# Mutating a nanobody against the endoribonuclease YoeB

This site on YoeB from Oribacterium sinus posed a mixed chemical problem: a binder had to satisfy the exposed backbone of a strand, cover hydrophobic side chains and accommodate the acidic face of a neighbouring helix.

Target sequence: MYELKFTKQASKDYKKALQSNLKDIFEKILDELEQNPYQPPTEKLLGYPIPTFSKRVNIKHRIVYNVDNENNVVKILSMWSHYETI

Starting nanobody: QVQLVESGGGLVQAGGSLRLSCAASESTSDVYHIGWFRQAPGPEREFVATIKTIRGRPYYRNSVKGRFTISRDNAKNTVYLQMNNMKPEDTAVYYCAASVDDEPGNPVYYKYWGQGTQVTVSS

The two are predicted to dock like this:
């Protein structure tokens, strides 16, 4: 079981999510992250000092988070980001 | 700017109950927790309980767990502390406070503070 923590940007994004038709999807994914932040599907993002991942919500939105296994913390970095192909 | 106004303090017999309210002037994006600290005679403010503004997770000091319940009414921007089975050691000035960091119990991270409300538990 992981504790979710939110950056300032992620807190703003969460408010947007609650006011959208995607509220239930976002809450479901956040519940999944509390249980297992490694549950597929997720994309590992390279170049970060701690394990950092992206979960797709839909074609437009994704949740970006990192995992601190020593403290059982998932830090939500953003959750309203538009998906862009690299 | 967040302004916090406490109410509901007073005198209660040991074993009794009180409900404190903390009305916030507005919800701000930089507030992570709204909660309660208390100060008995002495220099130290003691963490009591706090509630996370996102998803409503509560945190309690161990000595109040099971006796106190914190809750939030998002529509009214108000946080409540229901205090049951009160003991003389709960006597203190109770301060509502709002944090600017996602760390629940450390007063250093609480930027906004109310004026305090006296709670007295008589034996």
């Amino acid at each position: 079981m992981y504790e979710l923590k939110f950056t300032k940007q992620a807190s703003k994004d969460y408010k947007k999510a609650l006011q959208s038709n995607l509220k239930d999807i976002f809450e479901k994914i956040l519940d999944e992250l509390e249980q297992n932040p490694y549950q597929p599907p997720t994309e590992k993002l390279l170049g970060y000092p701690i394990p950092t991942f992206s979960k797709r919500v839909n074609i437009k939105h994704r949740i970006v988070y990192n995992v601190d296994n020593e403290n059982n913390v998932v830090k939500i970095l953003s959750m309203w980001s538009h998906y862009e192909t690299i | 700017q967040v302004q916090l106004v406490e109410s509901g303090g007073g005198l209660v017999q040991a074993g009794g109950s009180l409900r404190l309210s903390c009305a916030a002037s507005e919800s701000t994006s930089d507030v992570y927790h709204i909660g309660w600290f208390r100060q008995a005679p002495g220099p130290e403010r003691e963490f009591v309980a706090t509630i996370k503004t996102i998803r409503g997770r509560p945190y309690y000091r161990n000595s109040v767990k099971g006796r106190f319940t914190i809750s939030r009414d998002n529509a009214k921007n108000t946080v409540y502390l229901q205090m049951n089975n009160m003991k003389p050691e709960d006597t203190a000035v109770y301060y509502c406070a709002a944090s600017v960091d996602d760390e629940p119990g450390n007063p250093v991270y609480y930027k906004y503070w109310g004026q305090g409300t006296q709670v007295t538990v008589s034996s």

All structures were predicted, and changes in binding were judged by a computed score for the interface, without experiments. A script chose each mutation and applied it to the current lead. Numbering is sequential along each chain and follows no antibody scheme.

## Arg55Ser

Binder Arg55, in CDR2, formed salt bridges with target Glu27, Asp31 and Glu34 and lay against Leu4, Tyr14 and Leu30. With serine, predicted affinity was far lower. The candidate could not be placed reliably, probably because serine lacked both the charge and the reach.

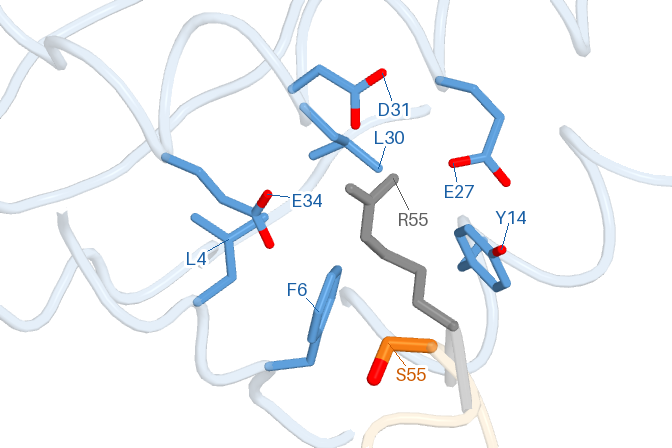
Arg55Ser is overlaid on the earlier pose, with the old side chain gray, the new one orange and target residues, including Glu27, Asp31 and Glu34, blue. Throughout, dashed lines are the polar contacts of just the one model drawn; only those that persist from model to model count as bonds in the text.

## Tyr32Phe

In CDR1, Tyr32 hydrogen-bonded to the backbone of target Phe6 and Lys8. The phenylalanine candidate ranked higher and became the current lead. Its ring rested against target Phe6, Thr7, Lys8 and Ser11, suggesting that close packing was worth more here than the hydroxyl's bonds.

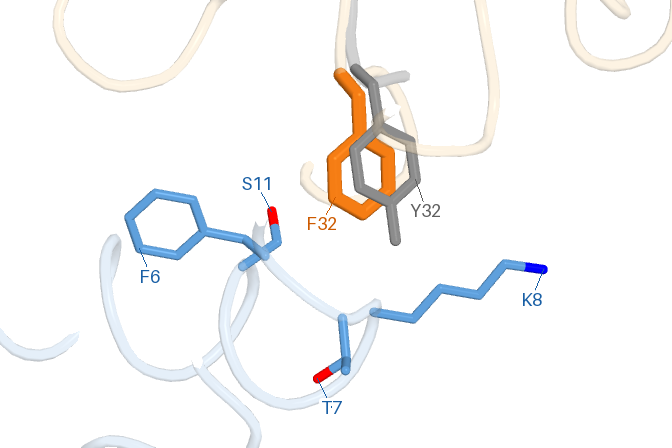
Tyr32Phe is shown with target Phe6, Thr7, Lys8 and Ser11.

## Pro58Leu

Pro58 in CDR2 had no lasting contact with the target. The modelled interface improved with leucine, and the mutation was kept. Leu58 made no regular contact either, and binder Arg57 lost its salt bridge to target Glu3, so the contacts did not explain the gain.

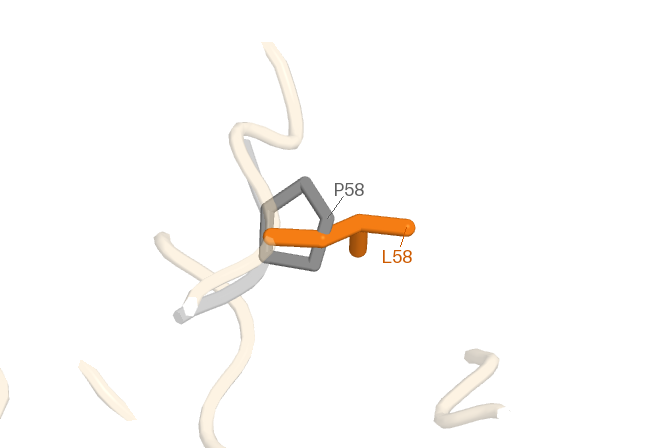
Pro58Leu is shown with no target residue near enough to draw.

## Phe32Tyr

This reversion returned a hydroxyl to the binder ring lying against target Phe6, Thr7, Lys8 and Ser11. It was inferior by the score. Tyrosine hydrogen-bonded to the backbone of Phe6, Thr7 and Lys8 but packed only against Phe6, again implying that broad nonpolar contact mattered more.

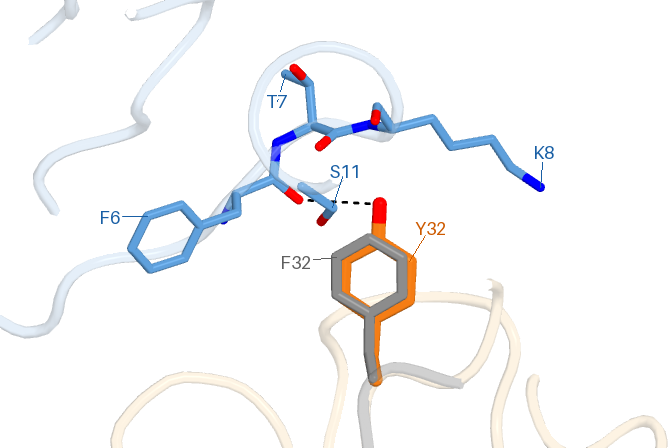
Phe32Tyr appears beside target Phe6, Thr7, Lys8 and Ser11.

## Asp102Ile

Asp102 in CDR3 leaned on target Lys5 and hydrogen-bonded to the Phe6 backbone. Isoleucine was predicted to be very harmful. No dependable binding pose emerged, perhaps because a branched hydrocarbon could not supply that hydrogen bond.

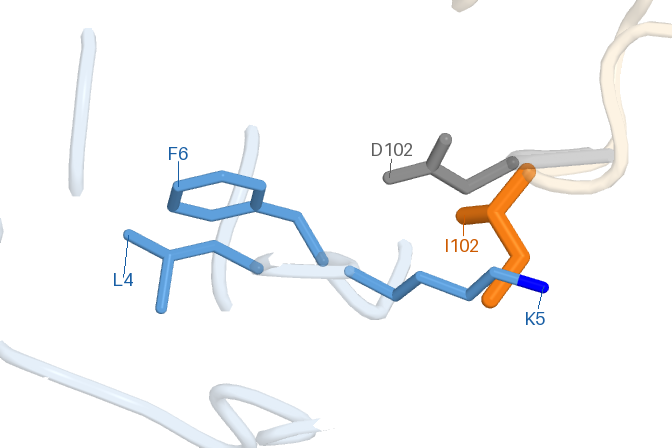
Asp102Ile is overlaid on the earlier pose beside target Leu4, Lys5 and Phe6.

## Gly105Tyr

Tyrosine replaced Gly105, a CDR3 residue without a consistent target partner. This candidate was superior by the score and became the current lead. Tyr105 found no steady partner either. It may have restricted the loop's flexibility, but the contacts offered no explanation.

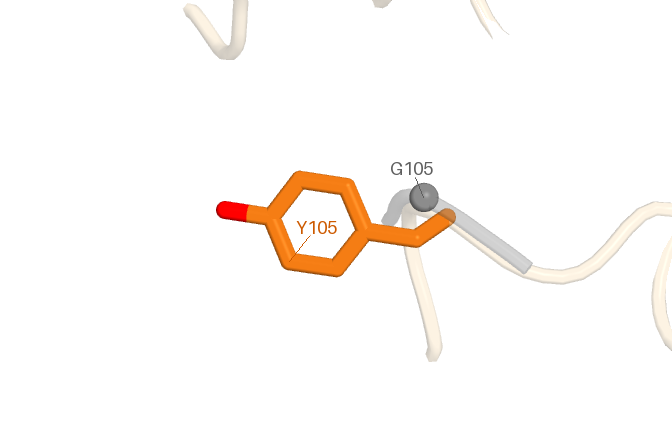
Gly105Tyr is shown with no target residue within drawing range.

## Lys52Arg

Lys52 in CDR2 donated a hydrogen bond to the backbone of target Leu4. Predicted affinity was lower with arginine. The bond persisted and contact with target Phe6 was added, so the bulkier guanidinium may simply have fitted the strand less well.

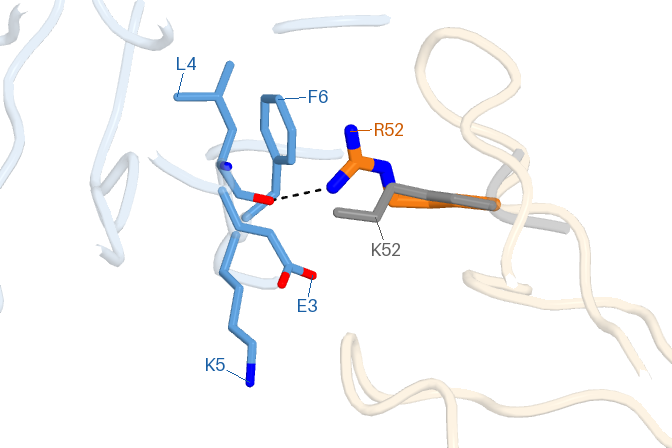
Lys52Arg is shown with target Glu3, Leu4, Lys5 and Phe6.

## Arg55Thr

In the current lead, Arg55 paired with target Glu27, Asp31 and Glu34 and touched Tyr14 and Leu30. The modelled interface deteriorated sharply with threonine. Thr55 touched only target Phe6, and binder Tyr59 stopped packing against target Glu3. Like serine, this short, neutral residue apparently could not engage the acidic helix.

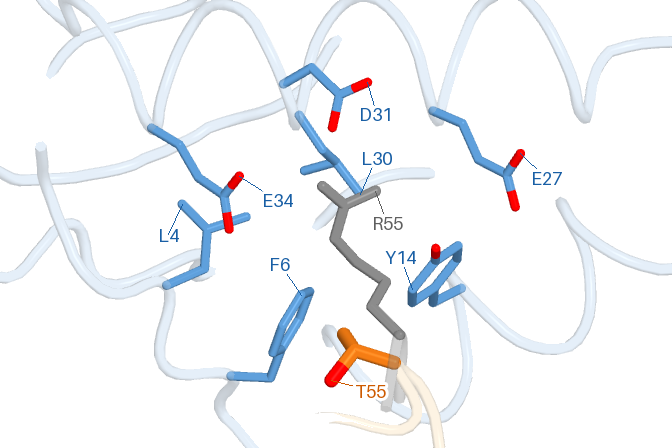
Arg55Thr appears with target residues including Phe6, Glu27, Asp31 and Glu34.

## Asp102Asn

An amide replaced the binder carboxylate that met target Lys5 and the Phe6 backbone. The candidate ranked far lower, although Asn102 kept these contacts. Binder Lys52 gained a salt bridge to target Glu3, and binder Arg55 gained packing against target Leu4 and Phe6. However, binder Phe32 lost contact with target Ser11, and binder Glu103 lost its salt bridge to target Lys5. Negative charge near Lys5 therefore seemed important.

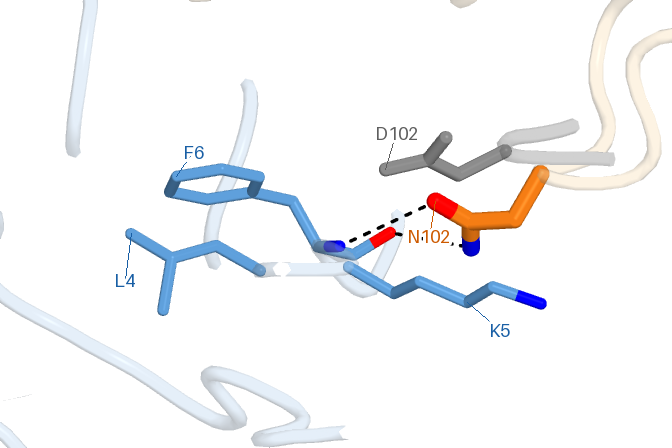
Asp102Asn is shown with target Leu4, Lys5 and Phe6.

## Arg55Tyr

Tyrosine took the place of the binder arginine spanning target Tyr14, Leu30 and the helix carboxylates. It was predicted to be strongly harmful. The ring met target Leu4, Phe6 and Leu30, with hydrogen bonds to the side chain and backbone of Asp31. Binder Arg57 left target Glu3 for a salt bridge with Glu34. Bulk and hydrogen bonding apparently could not stand in for arginine's ion pairs.

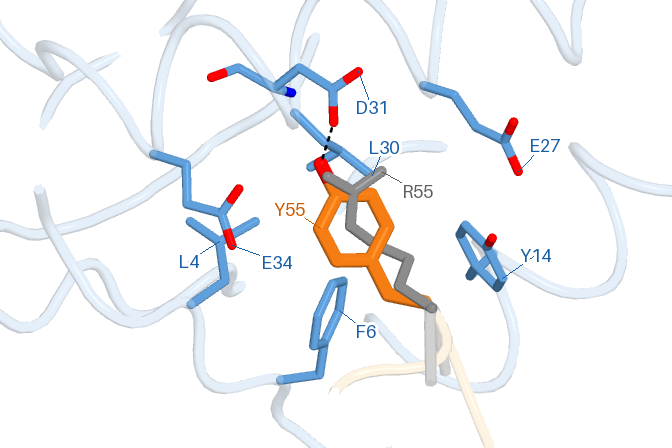
Arg55Tyr appears with target residues including Leu4, Phe6, Leu30 and Asp31.

## Ile54Pro

Ile54 in CDR2 nestled against target Phe6, Ser11 and Tyr14. The proline candidate was far inferior by the score. Pro54 retained only Tyr14, binder Phe32 lost target Thr7 and Lys8, and binder Asp102 shifted its packing from target Lys5 to Phe6. Proline probably underfilled the patch and disturbed the seating of nearby loops.

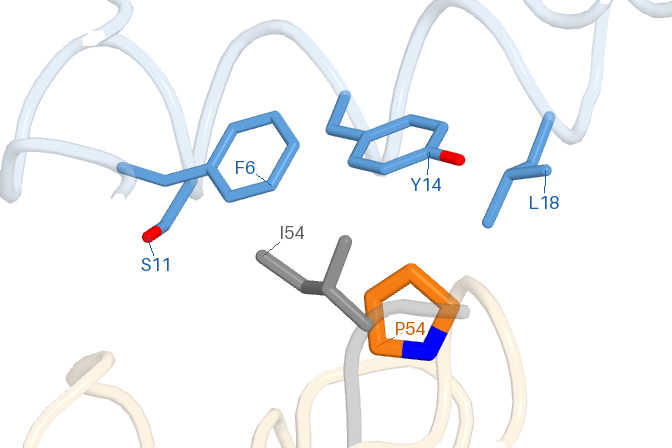
Ile54Pro is shown with target Phe6, Ser11, Tyr14 and Leu18.

## Arg55Lys

This mutation put a different cation where binder Arg55 met target Glu27, Asp31, Glu34, Tyr14 and Leu30. Predicted affinity was much lower. Lysine held on to Glu27, Asp31 and Leu30 but missed Glu34 and Tyr14, and binder Tyr59 lost its packing against target Glu3. Charge alone seemed insufficient without the broad, flat guanidinium group.

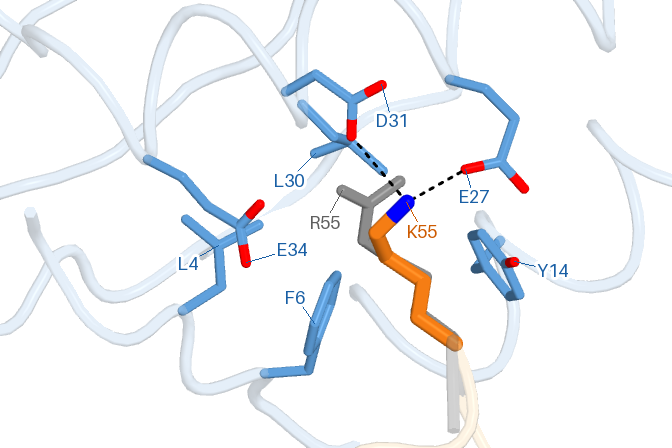
Arg55Lys appears with target residues including Tyr14, Glu27, Asp31 and Glu34.

## Asp102Ser

Serine replaced binder Asp102 alongside target Lys5 and the Phe6 backbone. The candidate ranked much lower, and its placement on the target was uncertain. A small, neutral hydroxyl was presumably a poor substitute for the carboxylate.

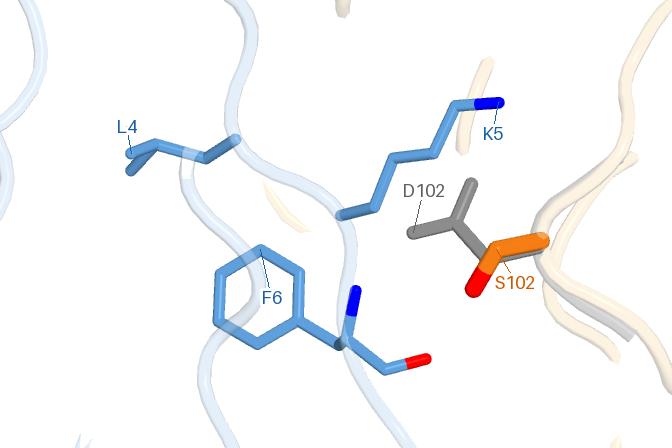
Asp102Ser is overlaid on the earlier pose near target Leu4, Lys5 and Phe6.

## Ile54Leu

Binder Ile54, which covered target Phe6, Ser11 and Tyr14, was exchanged for its isomer. The modelled interface deteriorated. Leucine had the same partners, and binder Arg55 added contact with target Phe6, so the contacts gave no clear cause. Isoleucine's branching may have fitted more closely.

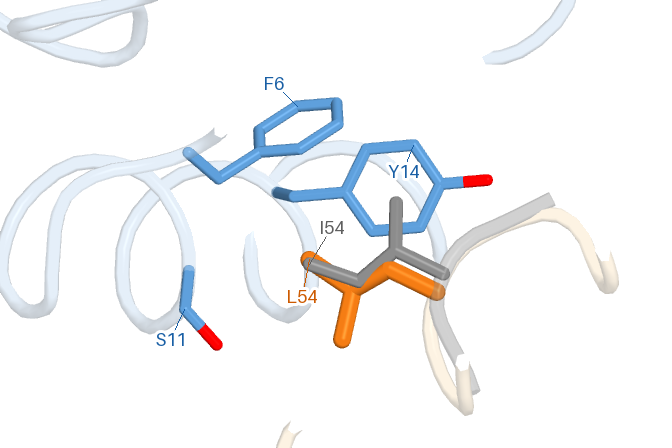
Ile54Leu is shown with target Phe6, Ser11 and Tyr14.

## Tyr59Arg

Tyr59 in CDR2 both lay against target Glu3 and hydrogen-bonded to it. Arginine was predicted to be very harmful. It formed a salt bridge with Glu3, while binder Arg57 moved from that residue to pair with target Glu34 and binder Lys52 gained contact with target Phe6. The new ion pairs probably did not repay the packing lost around Glu3.

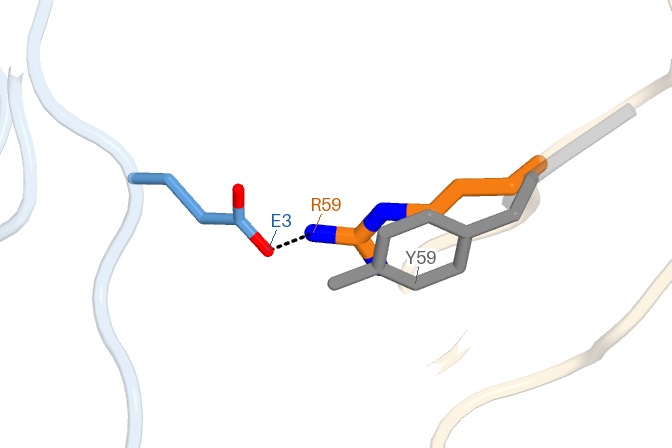
Tyr59Arg appears beside target Glu3.

## Asp102Pro

Proline was placed where binder Asp102 contacted target Lys5 and the Phe6 backbone. By the score, this candidate was greatly inferior. The prediction settled on no trustworthy pose, plausibly because proline removed the carboxylate and also constrained the loop.

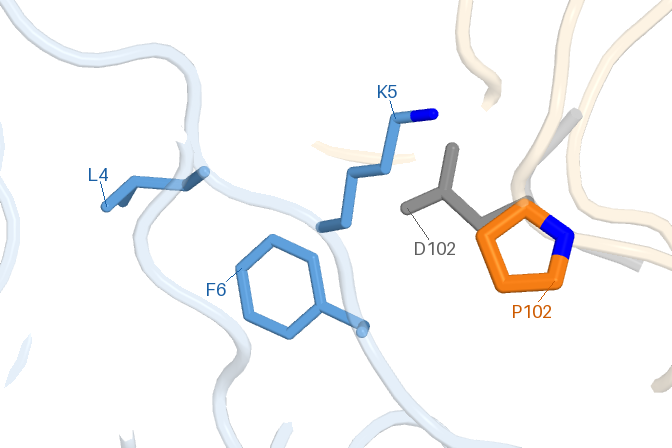
Asp102Pro is overlaid on the earlier pose with target Leu4, Lys5 and Phe6.

## Lys52Gln

Glutamine replaced the binder lysine bonded to the backbone of target Leu4. The candidate ranked lower. Gln52 preserved the bond, and binder Arg55 picked up target Phe6. Since arginine had also kept the bond and ranked lower, lysine's combination of charge and slender shape may have mattered.

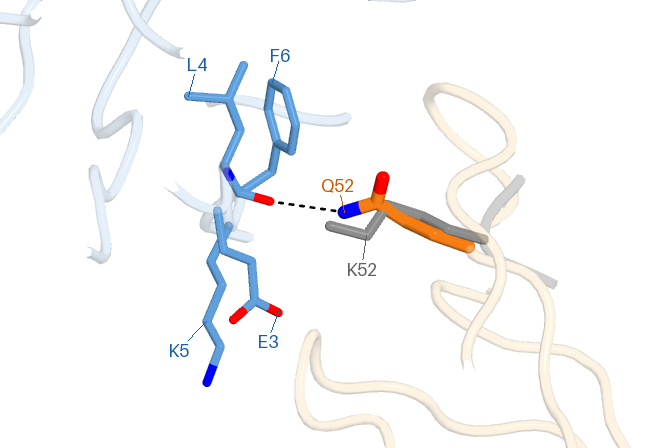
Lys52Gln is shown with target Glu3, Leu4, Lys5 and Phe6.

## Arg57Lys

Arg57 in CDR2 rested against target Glu3. Lysine was predicted to be harmless but brought no clear gain, so the current lead stayed unchanged. Lys57 only grazed Glu3, suggesting that this contact contributed little.

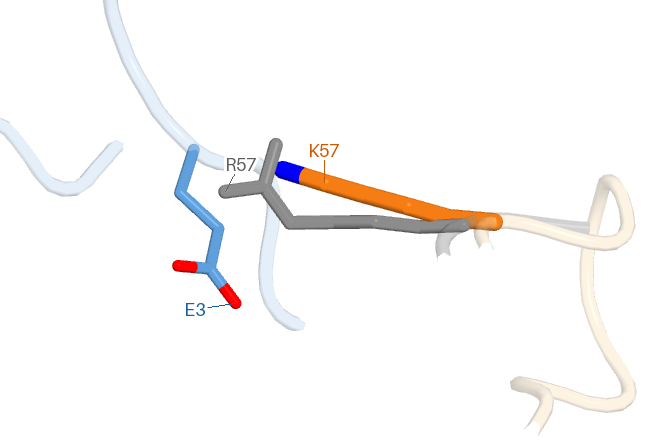
Arg57Lys appears beside target Glu3.

## The final design: Tyr32Phe, Pro58Leu and Gly105Tyr

The best design carried these three mutations and ranked far higher than the start, with a confidently predicted interface. Its backbone hydrogen bond to target Lys15 came from binder Ser29, where the starting design had used Thr28.

Final sequence: QVQLVESGGGLVQAGGSLRLSCAASESTSDVFHIGWFRQAPGPEREFVATIKTIRGRLYYRNSVKGRFTISRDNAKNTVYLQMNNMKPEDTAVYYCAASVDDEPYNPVYYKYWGQGTQVTVSS

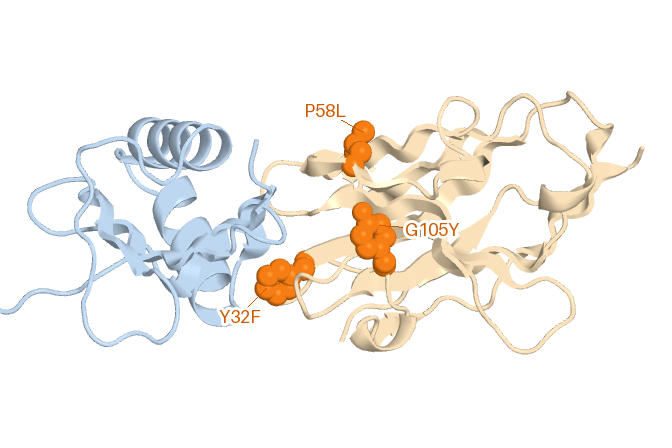
The final complex is shown with the target pale blue, the binder pale orange and the side chains of Tyr32Phe, Pro58Leu and Gly105Tyr as orange spheres.

## What this target wanted from a binder

The predictions most consistently favored arginine at binder position 55, facing target Glu27, Asp31 and Glu34, and aspartate at 102, beside target Lys5 and the Phe6 backbone. Along the target's strand, they preferred binder Lys52 for backbone bonding and Tyr59 for combined packing and hydrogen bonding. Nonpolar contact was best supplied by binder Phe32 and Ile54. Binder Leu58 and Tyr105 helped without steady target contact, and position 57 tolerated lysine.

The predictions argued against shortening or neutralizing binder Arg55, removing the charge at 102, adding a hydroxyl at 32, and placing proline at 54 or arginine at 59. Even conservative swaps at 52, 54, 55 and 102 lowered predicted affinity, so keeping a similar set of contacts seemed to count for less than matching both shape and charge.